# Nanobody substitutions against a DksA/TraR zinc finger protein

The surface covered by the nanobody was largely helical, with small hydrophobic patches set among charged side chains and adjoining loops. It belonged to a zinc finger DksA/TraR C4-type domain-containing protein from the Patescibacteria group.

Target sequence: METDKFKIKLEEEKARIESALSDIGERDPRNTENWDIKADDTSEVTFHDEVADRFEEMDERKATEFSLETELRAINDALTAIESGRYGQCQVCQKEIELDRLEANPSARTCKEHLDS

Starting nanobody (VHH): EVQLVESGGGLVQAGGSLRLFCAASGFPVFLGSMAWLRQAPGKRREWVADIDILKKTNYADSVKDRFTISRDNAKNTVSLQMNSLKPEDTAIYFCARSGGLFGPGYDDSDSEYEYWGQGTQVTVSS

A model of the two together, with the target as the first chain:
């Protein structure tokens, strides 16, 4: 399998993920004052609304960071597989992953029959 | 199973507005790149807009300042607000998810998208 175009795509996505992770770290210093804001003496209804909104934002941020980190690991694994001549094998059945699947998602680890594996 | 279902298409007069929706199931829309593309009769499918995992939005020049892509994480939907519609905007509009977490910006290649909806028709009468 010619892997040069996939290697280029993987390296470009890796750089974007690393930049995104760096930006998230800079824009979200661990601020212990979050509870001070939520401990404002405003009405209980306002406090509950703010706490619910903060948890939703925190959950989405954590899920975003987790997705970025997970994809970065998948990209690094795919780049290693390219270097070792193992790229494009389904980790479940060991058959070749479909070319159109790899074109859309170069870090794919499974063929279309094993998407949920 | 991953599914994308578009809705909100229809017939509208030139200068009018229309809002399209894409309902996703099987994944959260905010954990990746979502795009709108369109295909006019007899033409290649073209990219219209995307929104990536960081909420960054990009638009084709032909729709910039008229269309707005947005997402609603609670409803797990992506929408396209289309204002100042022109007959040239007549097309089948598709919702798609990129295999990467960031959209390509502009891309007229279907090979960049892993999942597609069935499309919704938008017709703008002169």

All structures and outcomes were predicted computationally, and binding was never measured. Residues are numbered sequentially along each chain, not by an antibody scheme. Each design was made from the best so far, termed the parent sequence.

## G100K and Y113H

G100K and Y113H altered two CDR3 residues that grazed target Ala104, the glycine also brushing Glu13. With these substitutions, the nanobody was predicted to bind less readily, and both were dropped. No reliable pose emerged, leaving the cause unresolved.

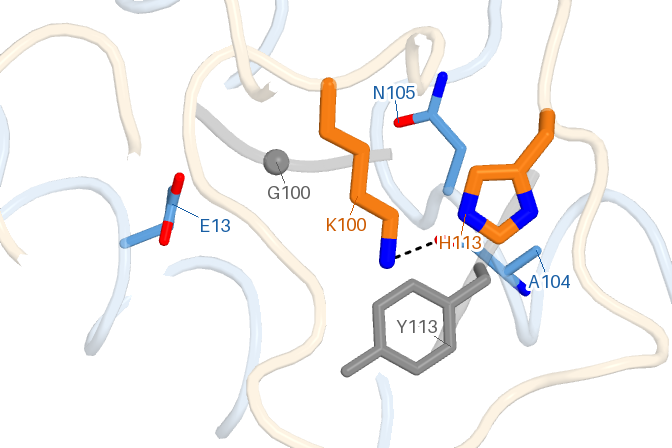
G100K and Y113H near target Glu13, Ala104 and Asn105, with old side chains gray, new ones orange and target residues blue. Only one of the repeated predictions is pictured each time, with dashes for its possible hydrogen bonds; only those that persist from model to model count as bonds in the text.

## P28K and E112A

P28K replaced a CDR1 proline without stable target contacts, while E112A removed a CDR3 salt bridge to target Lys9. The pair appeared beneficial to modelled binding and was carried forward. Lys28 made no lasting contact, and Ala112 only brushed target Ala104. Binder Ser111, however, gained a hydrogen bond to target Asp100, and Gly99 switched its backbone bond from target Ala104 to Asn105, while contacts with target Glu13 and Ala20 were lost. Releasing the salt bridge may have let CDR3 resettle, although neither substitution was tested alone.

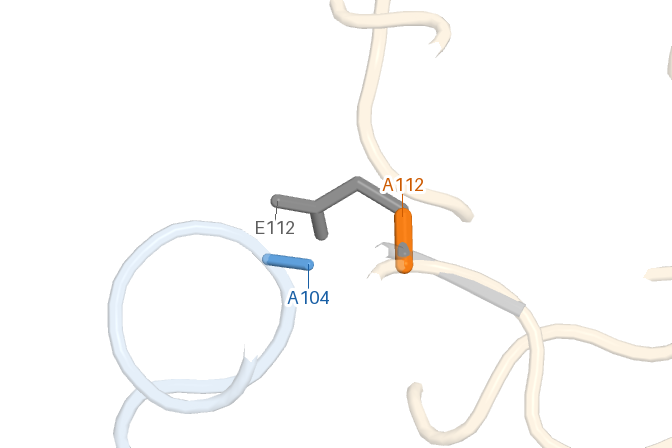
E112A beside target Ala104, with the old binder superimposed on the new pose.

## G100L and Y115D

In CDR3, G100L enlarged a glycine that skimmed target Asn105, and Y115D replaced a tyrosine hydrogen-bonded to target Asp116. As a result, predicted affinity decreased, and the parent sequence stood. Leu100 lay against target Glu13, but Asp115 found no partner and may have been repelled by target Asp116.

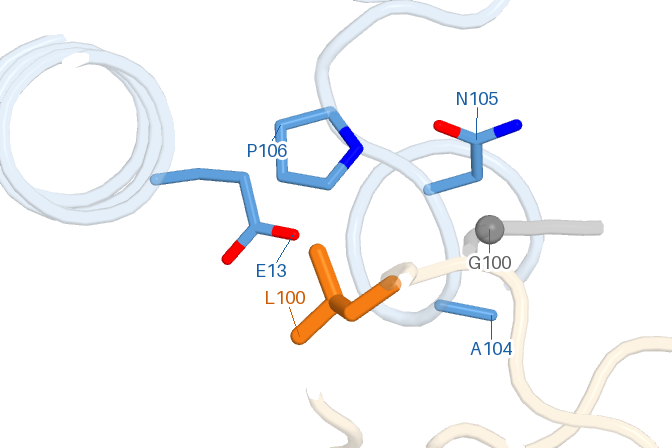
G100L among target Glu13, Ala104, Asn105 and Pro106.

## E114D and Y115R

E114D shortened a CDR3 glutamate that paired with target Arg101 and touched Leu115, while Y115R replaced the tyrosine bonded to target Asp116. Relative to the parent sequence, the computed interaction was weaker, and neither was kept. Both positions lost their contacts. Aspartate preserved the charge but probably lacked the reach for the salt bridge.

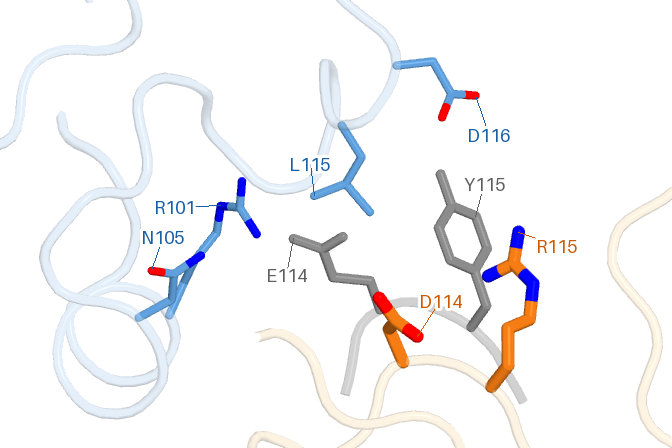
E114D and Y115R with target Arg101, Asn105, Leu115 and Asp116.

## F30H and F102D

F30H changed a CDR1 ring resting on target Glu60 and Ala63, and F102D a CDR3 ring lying across target Glu13, Arg16 and Ile17. This design was expected to bind far less readily and was discarded. It could not be placed reliably, but a carboxylate would plausibly be a poor replacement for a broad nonpolar ring.

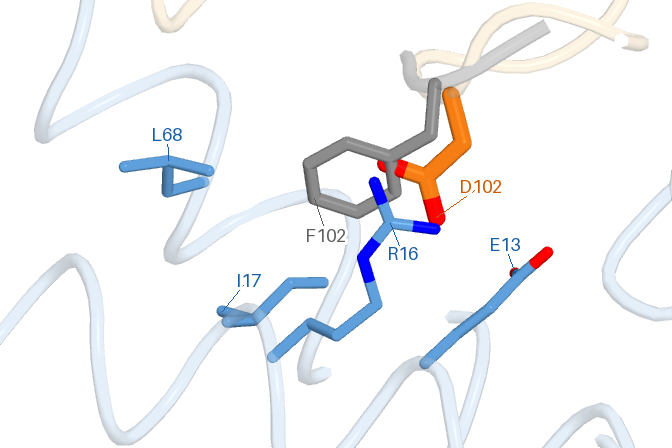
F102D superimposed on the earlier pose, near target Glu13, Arg16, Ile17 and Leu68.

## F30R and S111Q

F30R replaced the ring on target Glu60 and Ala63, while S111Q lengthened a CDR3 serine hydrogen-bonded to target Asp100 and Lys112. The pair appeared highly detrimental to predicted binding and was rejected. Arg30 merely grazed target Ala63, forming no salt bridge with Glu60, and Gln111 only brushed target Glu103 and Ala104. Lost packing and lost hydrogen bonds may both have contributed.

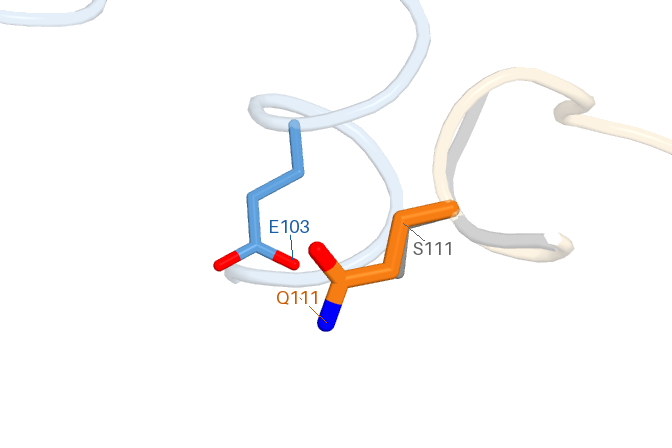
S111Q beside target Glu103, with the old binder superimposed on the new pose.

## I53W and G100S

I53W enlarged a CDR2 residue seated on target Thr64 and Leu68, and G100S added a side chain near target Asn105. Computed affinity consequently fell steeply, and the parent sequence remained. No dependable pose was obtained, so crowding at either site was only a possible explanation.

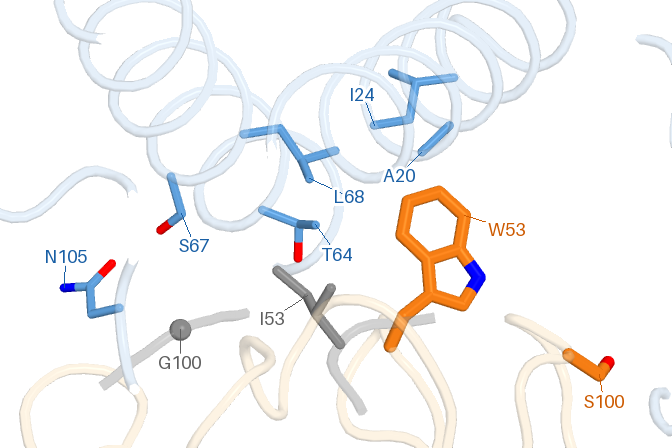
I53W and G100S with target Ala20, Ile24, Thr64, Ser67, Leu68 and Asn105.

## D52G

D52G removed a CDR2 aspartate in marginal contact with target Arg16. Compared with the parent sequence, the modelled interaction was much weaker, so aspartate stayed. Gly52 made no stable contact, and binder Ser111 lost its bond to target Asp100. These modest changes hardly explained so large an effect; lost charge attraction or a more flexible CDR2 might have mattered.

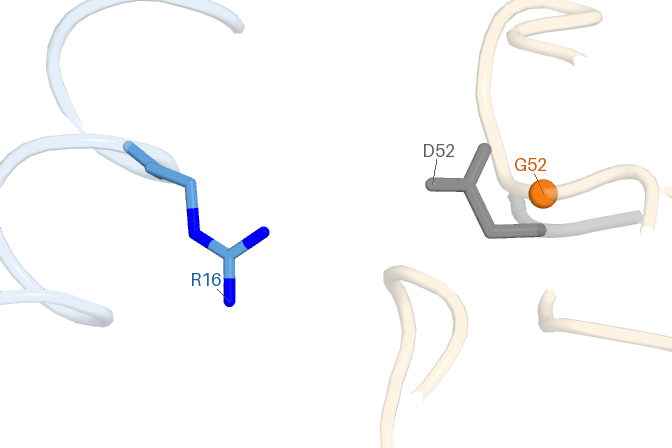
D52G opposite target Arg16.

## L31V and A112V

L31V shortened a CDR1 leucine lying on target Ala63, and A112V enlarged a CDR3 alanine that skimmed target Ala104. So modified, the nanobody was predicted to bind less readily, and neither was adopted. Each valine packed against the corresponding alanine, so the contacts did not explain the decline.

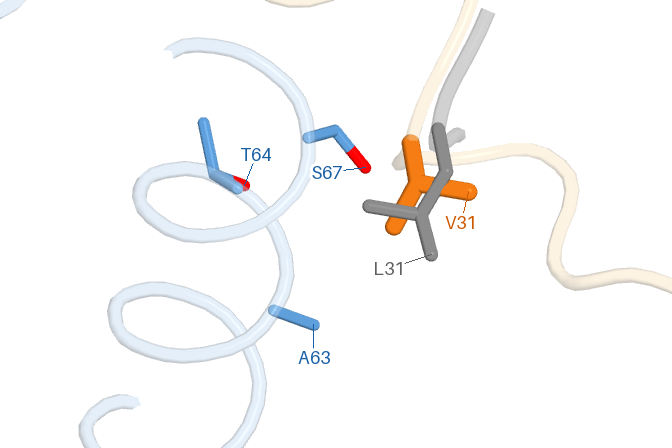
L31V with target Ala63, Thr64 and Ser67.

## L101V and S109R

Within CDR3, L101V trimmed a leucine touching target Leu68 and Glu71, and S109R replaced a serine that just reached target Asp100. The pair appeared to benefit computed binding and entered the parent sequence. Val101 kept the Glu71 contact, and Arg109 formed a salt bridge with target Glu103. Binder Leu31 also gained a backbone hydrogen bond to target Ser67, and binder Pro104 met target Ala104. The added charge plausibly suited this acidic patch, although its contribution was not isolated.

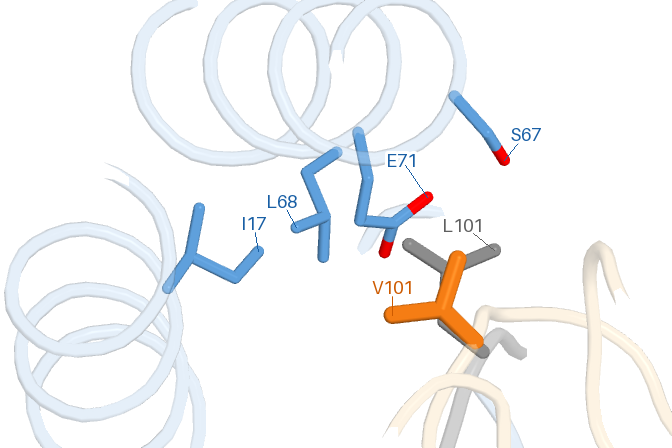
L101V among target Ile17, Ser67, Leu68 and Glu71.

## I53M and Y115N

I53M exchanged the isoleucine on target Thr64 and Leu68, while Y115N removed a ring that rested on target Leu115 and bonded to Asp116. As a result, predicted affinity dropped sharply, and both were abandoned. Met53 kept those contacts and added target Ser67, whereas Asn115 held none. The amide was probably too short, though methionine's flexibility may also have been costly.

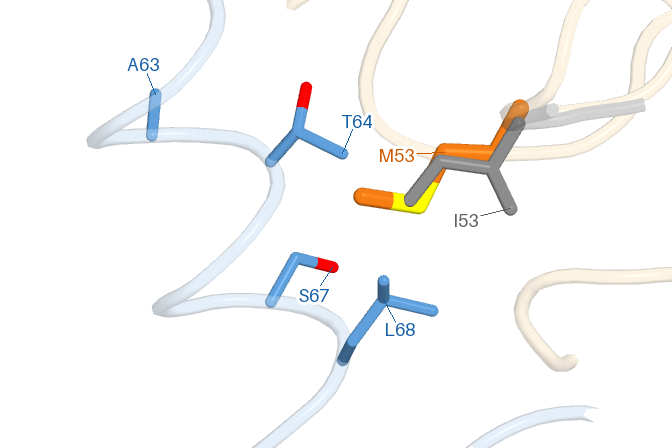
I53M with target Ala63, Thr64, Ser67 and Leu68.

## L31V and V101L

L31V shortened the leucine on target Ala63 and Ser67, and V101L restored leucine where valine touched target Glu71. Against the parent sequence, the modelled interaction was weaker, and the design was set aside. Leu101 additionally reached target Ser67 and Leu68, while Val31 kept its backbone bond to Ser67 but stopped packing there. Both designs containing Val31 had declined, suggesting a preference for leucine at that position.

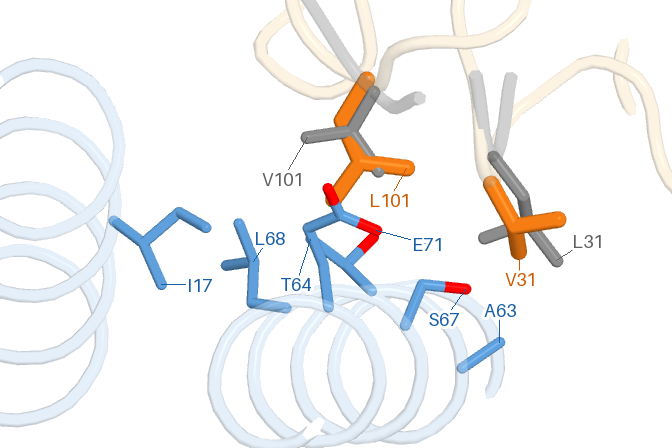
L31V and V101L with target Ala63, Ser67, Leu68 and Glu71.

## E114M

E114M neutralized the glutamate that engaged target Arg101 and Leu115. The nanobody was now expected to bind much less readily, so glutamate was retained. Met114 still touched target Leu115 but could form no salt bridge. Together with the aspartate design, this implied a need for both charge and length.

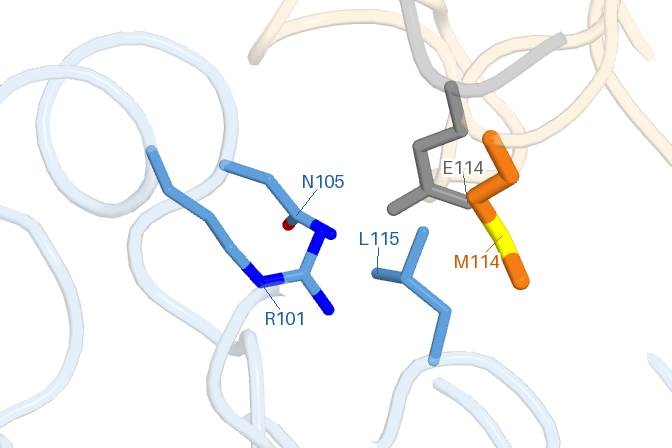
E114M near target Arg101, Asn105 and Leu115.

## L31H and V101R

L31H replaced the leucine on target Ala63 and Ser67, and V101R the valine on target Glu71. The substitutions appeared severely detrimental to modelled binding and were not kept. His31 barely reached its partners, and binder Phe30 lost contact with target Glu60. The new arginine touched Glu71 without a salt bridge, apparently offering little compensation for looser CDR1 packing.

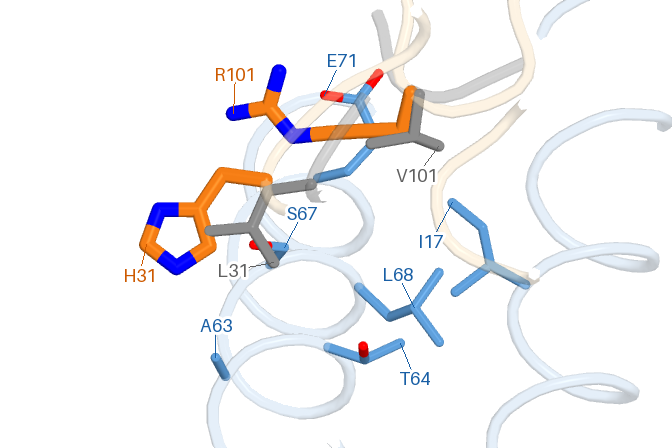
L31H and V101R with target Ala63, Ser67, Leu68 and Glu71.

## F102E

F102E replaced the ring spanning target Glu13, Arg16 and Ile17. Following this single substitution, computed affinity decreased greatly, and phenylalanine stayed. No trustworthy pose resulted. As with aspartate, the likely causes were lost nonpolar packing and repulsion from target Glu13.

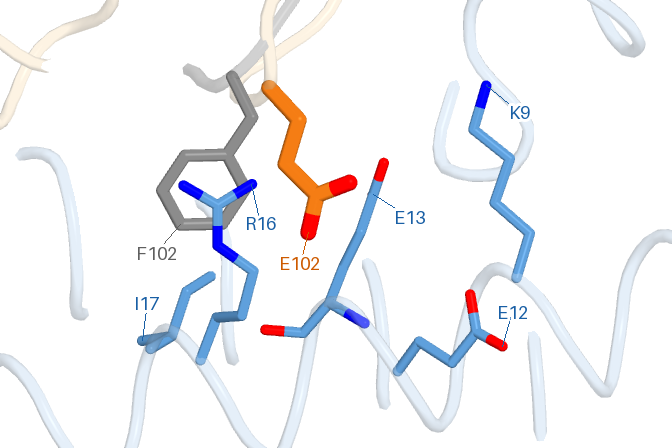
F102E superimposed on the earlier pose, near target Lys9, Glu12, Glu13, Arg16 and Ile17.

## S111N

S111N changed a CDR3 serine that by then only rested against target Asp100. Relative to the parent sequence, the predicted interaction was stronger, and the substitution was kept. Asn111 hydrogen-bonded to target Asp100 and Lys112 and packed against Asp100 and Arg101. Its amide, both donor and acceptor, seemed to fit a spacing that the longer glutamine may have overshot.

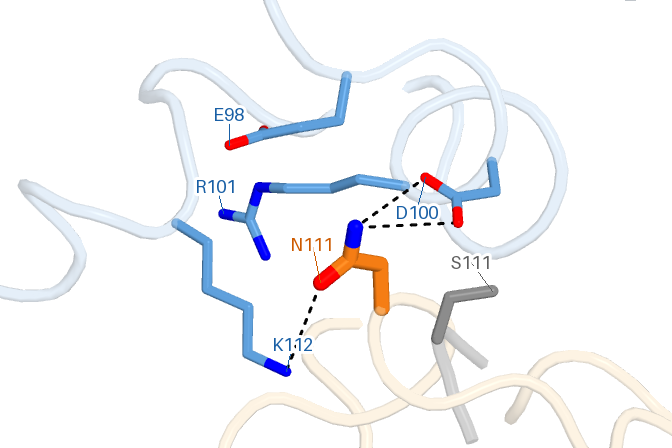
S111N among target Glu98, Asp100, Arg101 and Lys112.

## P28K, L101V, S109R, S111N and E112A together

The best design carried these five substitutions. Its interface was confidently modelled, and its predicted binding was far better than that of the starting nanobody.

Final sequence: EVQLVESGGGLVQAGGSLRLFCAASGFKVFLGSMAWLRQAPGKRREWVADIDILKKTNYADSVKDRFTISRDNAKNTVSLQMNSLKPEDTAIYFCARSGGVFGPGYDDRDNAYEYWGQGTQVTVSS

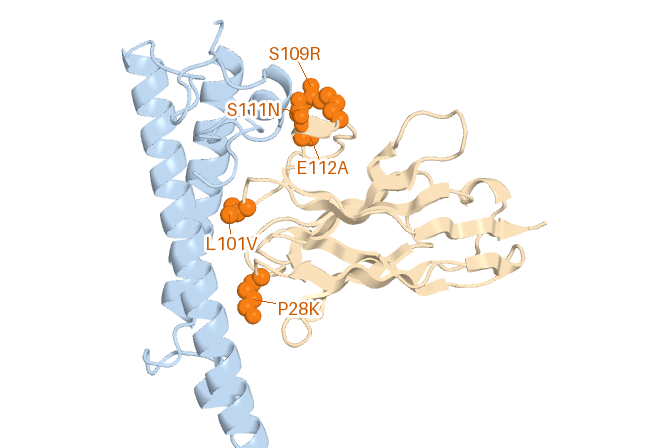
The final complex, with the target pale blue, the binder pale orange and substituted side chains as orange spheres.

Along the target's helices, the predictions favored nonpolar binder side chains: Phe102 across Glu13, Arg16 and Ile17, Phe30 and Leu31 around Ala63, Ile53 on Thr64 and Leu68, and Val101 against Glu71. Of these, only position 102 was varied alone. They also favored well-matched polar partners, with binder Asp52 paired to target Arg16, Glu114 to target Arg101 and Arg109 to target Glu103. A short amide at binder position 111 suited target Asp100 and Lys112, and tyrosine at 115 suited target Leu115 and Asp116.

The predictions argued most directly against an acid at binder position 102 and against removing the acids at 52 or 114. Evidence from paired substitutions also discouraged replacing Gly100, Ile53 or Tyr115, shortening Leu31 or Glu114, and placing polar residues at 30 or 31. Not every salt bridge needed preserving, since the one to target Lys9 was lost in a design whose predicted binding improved.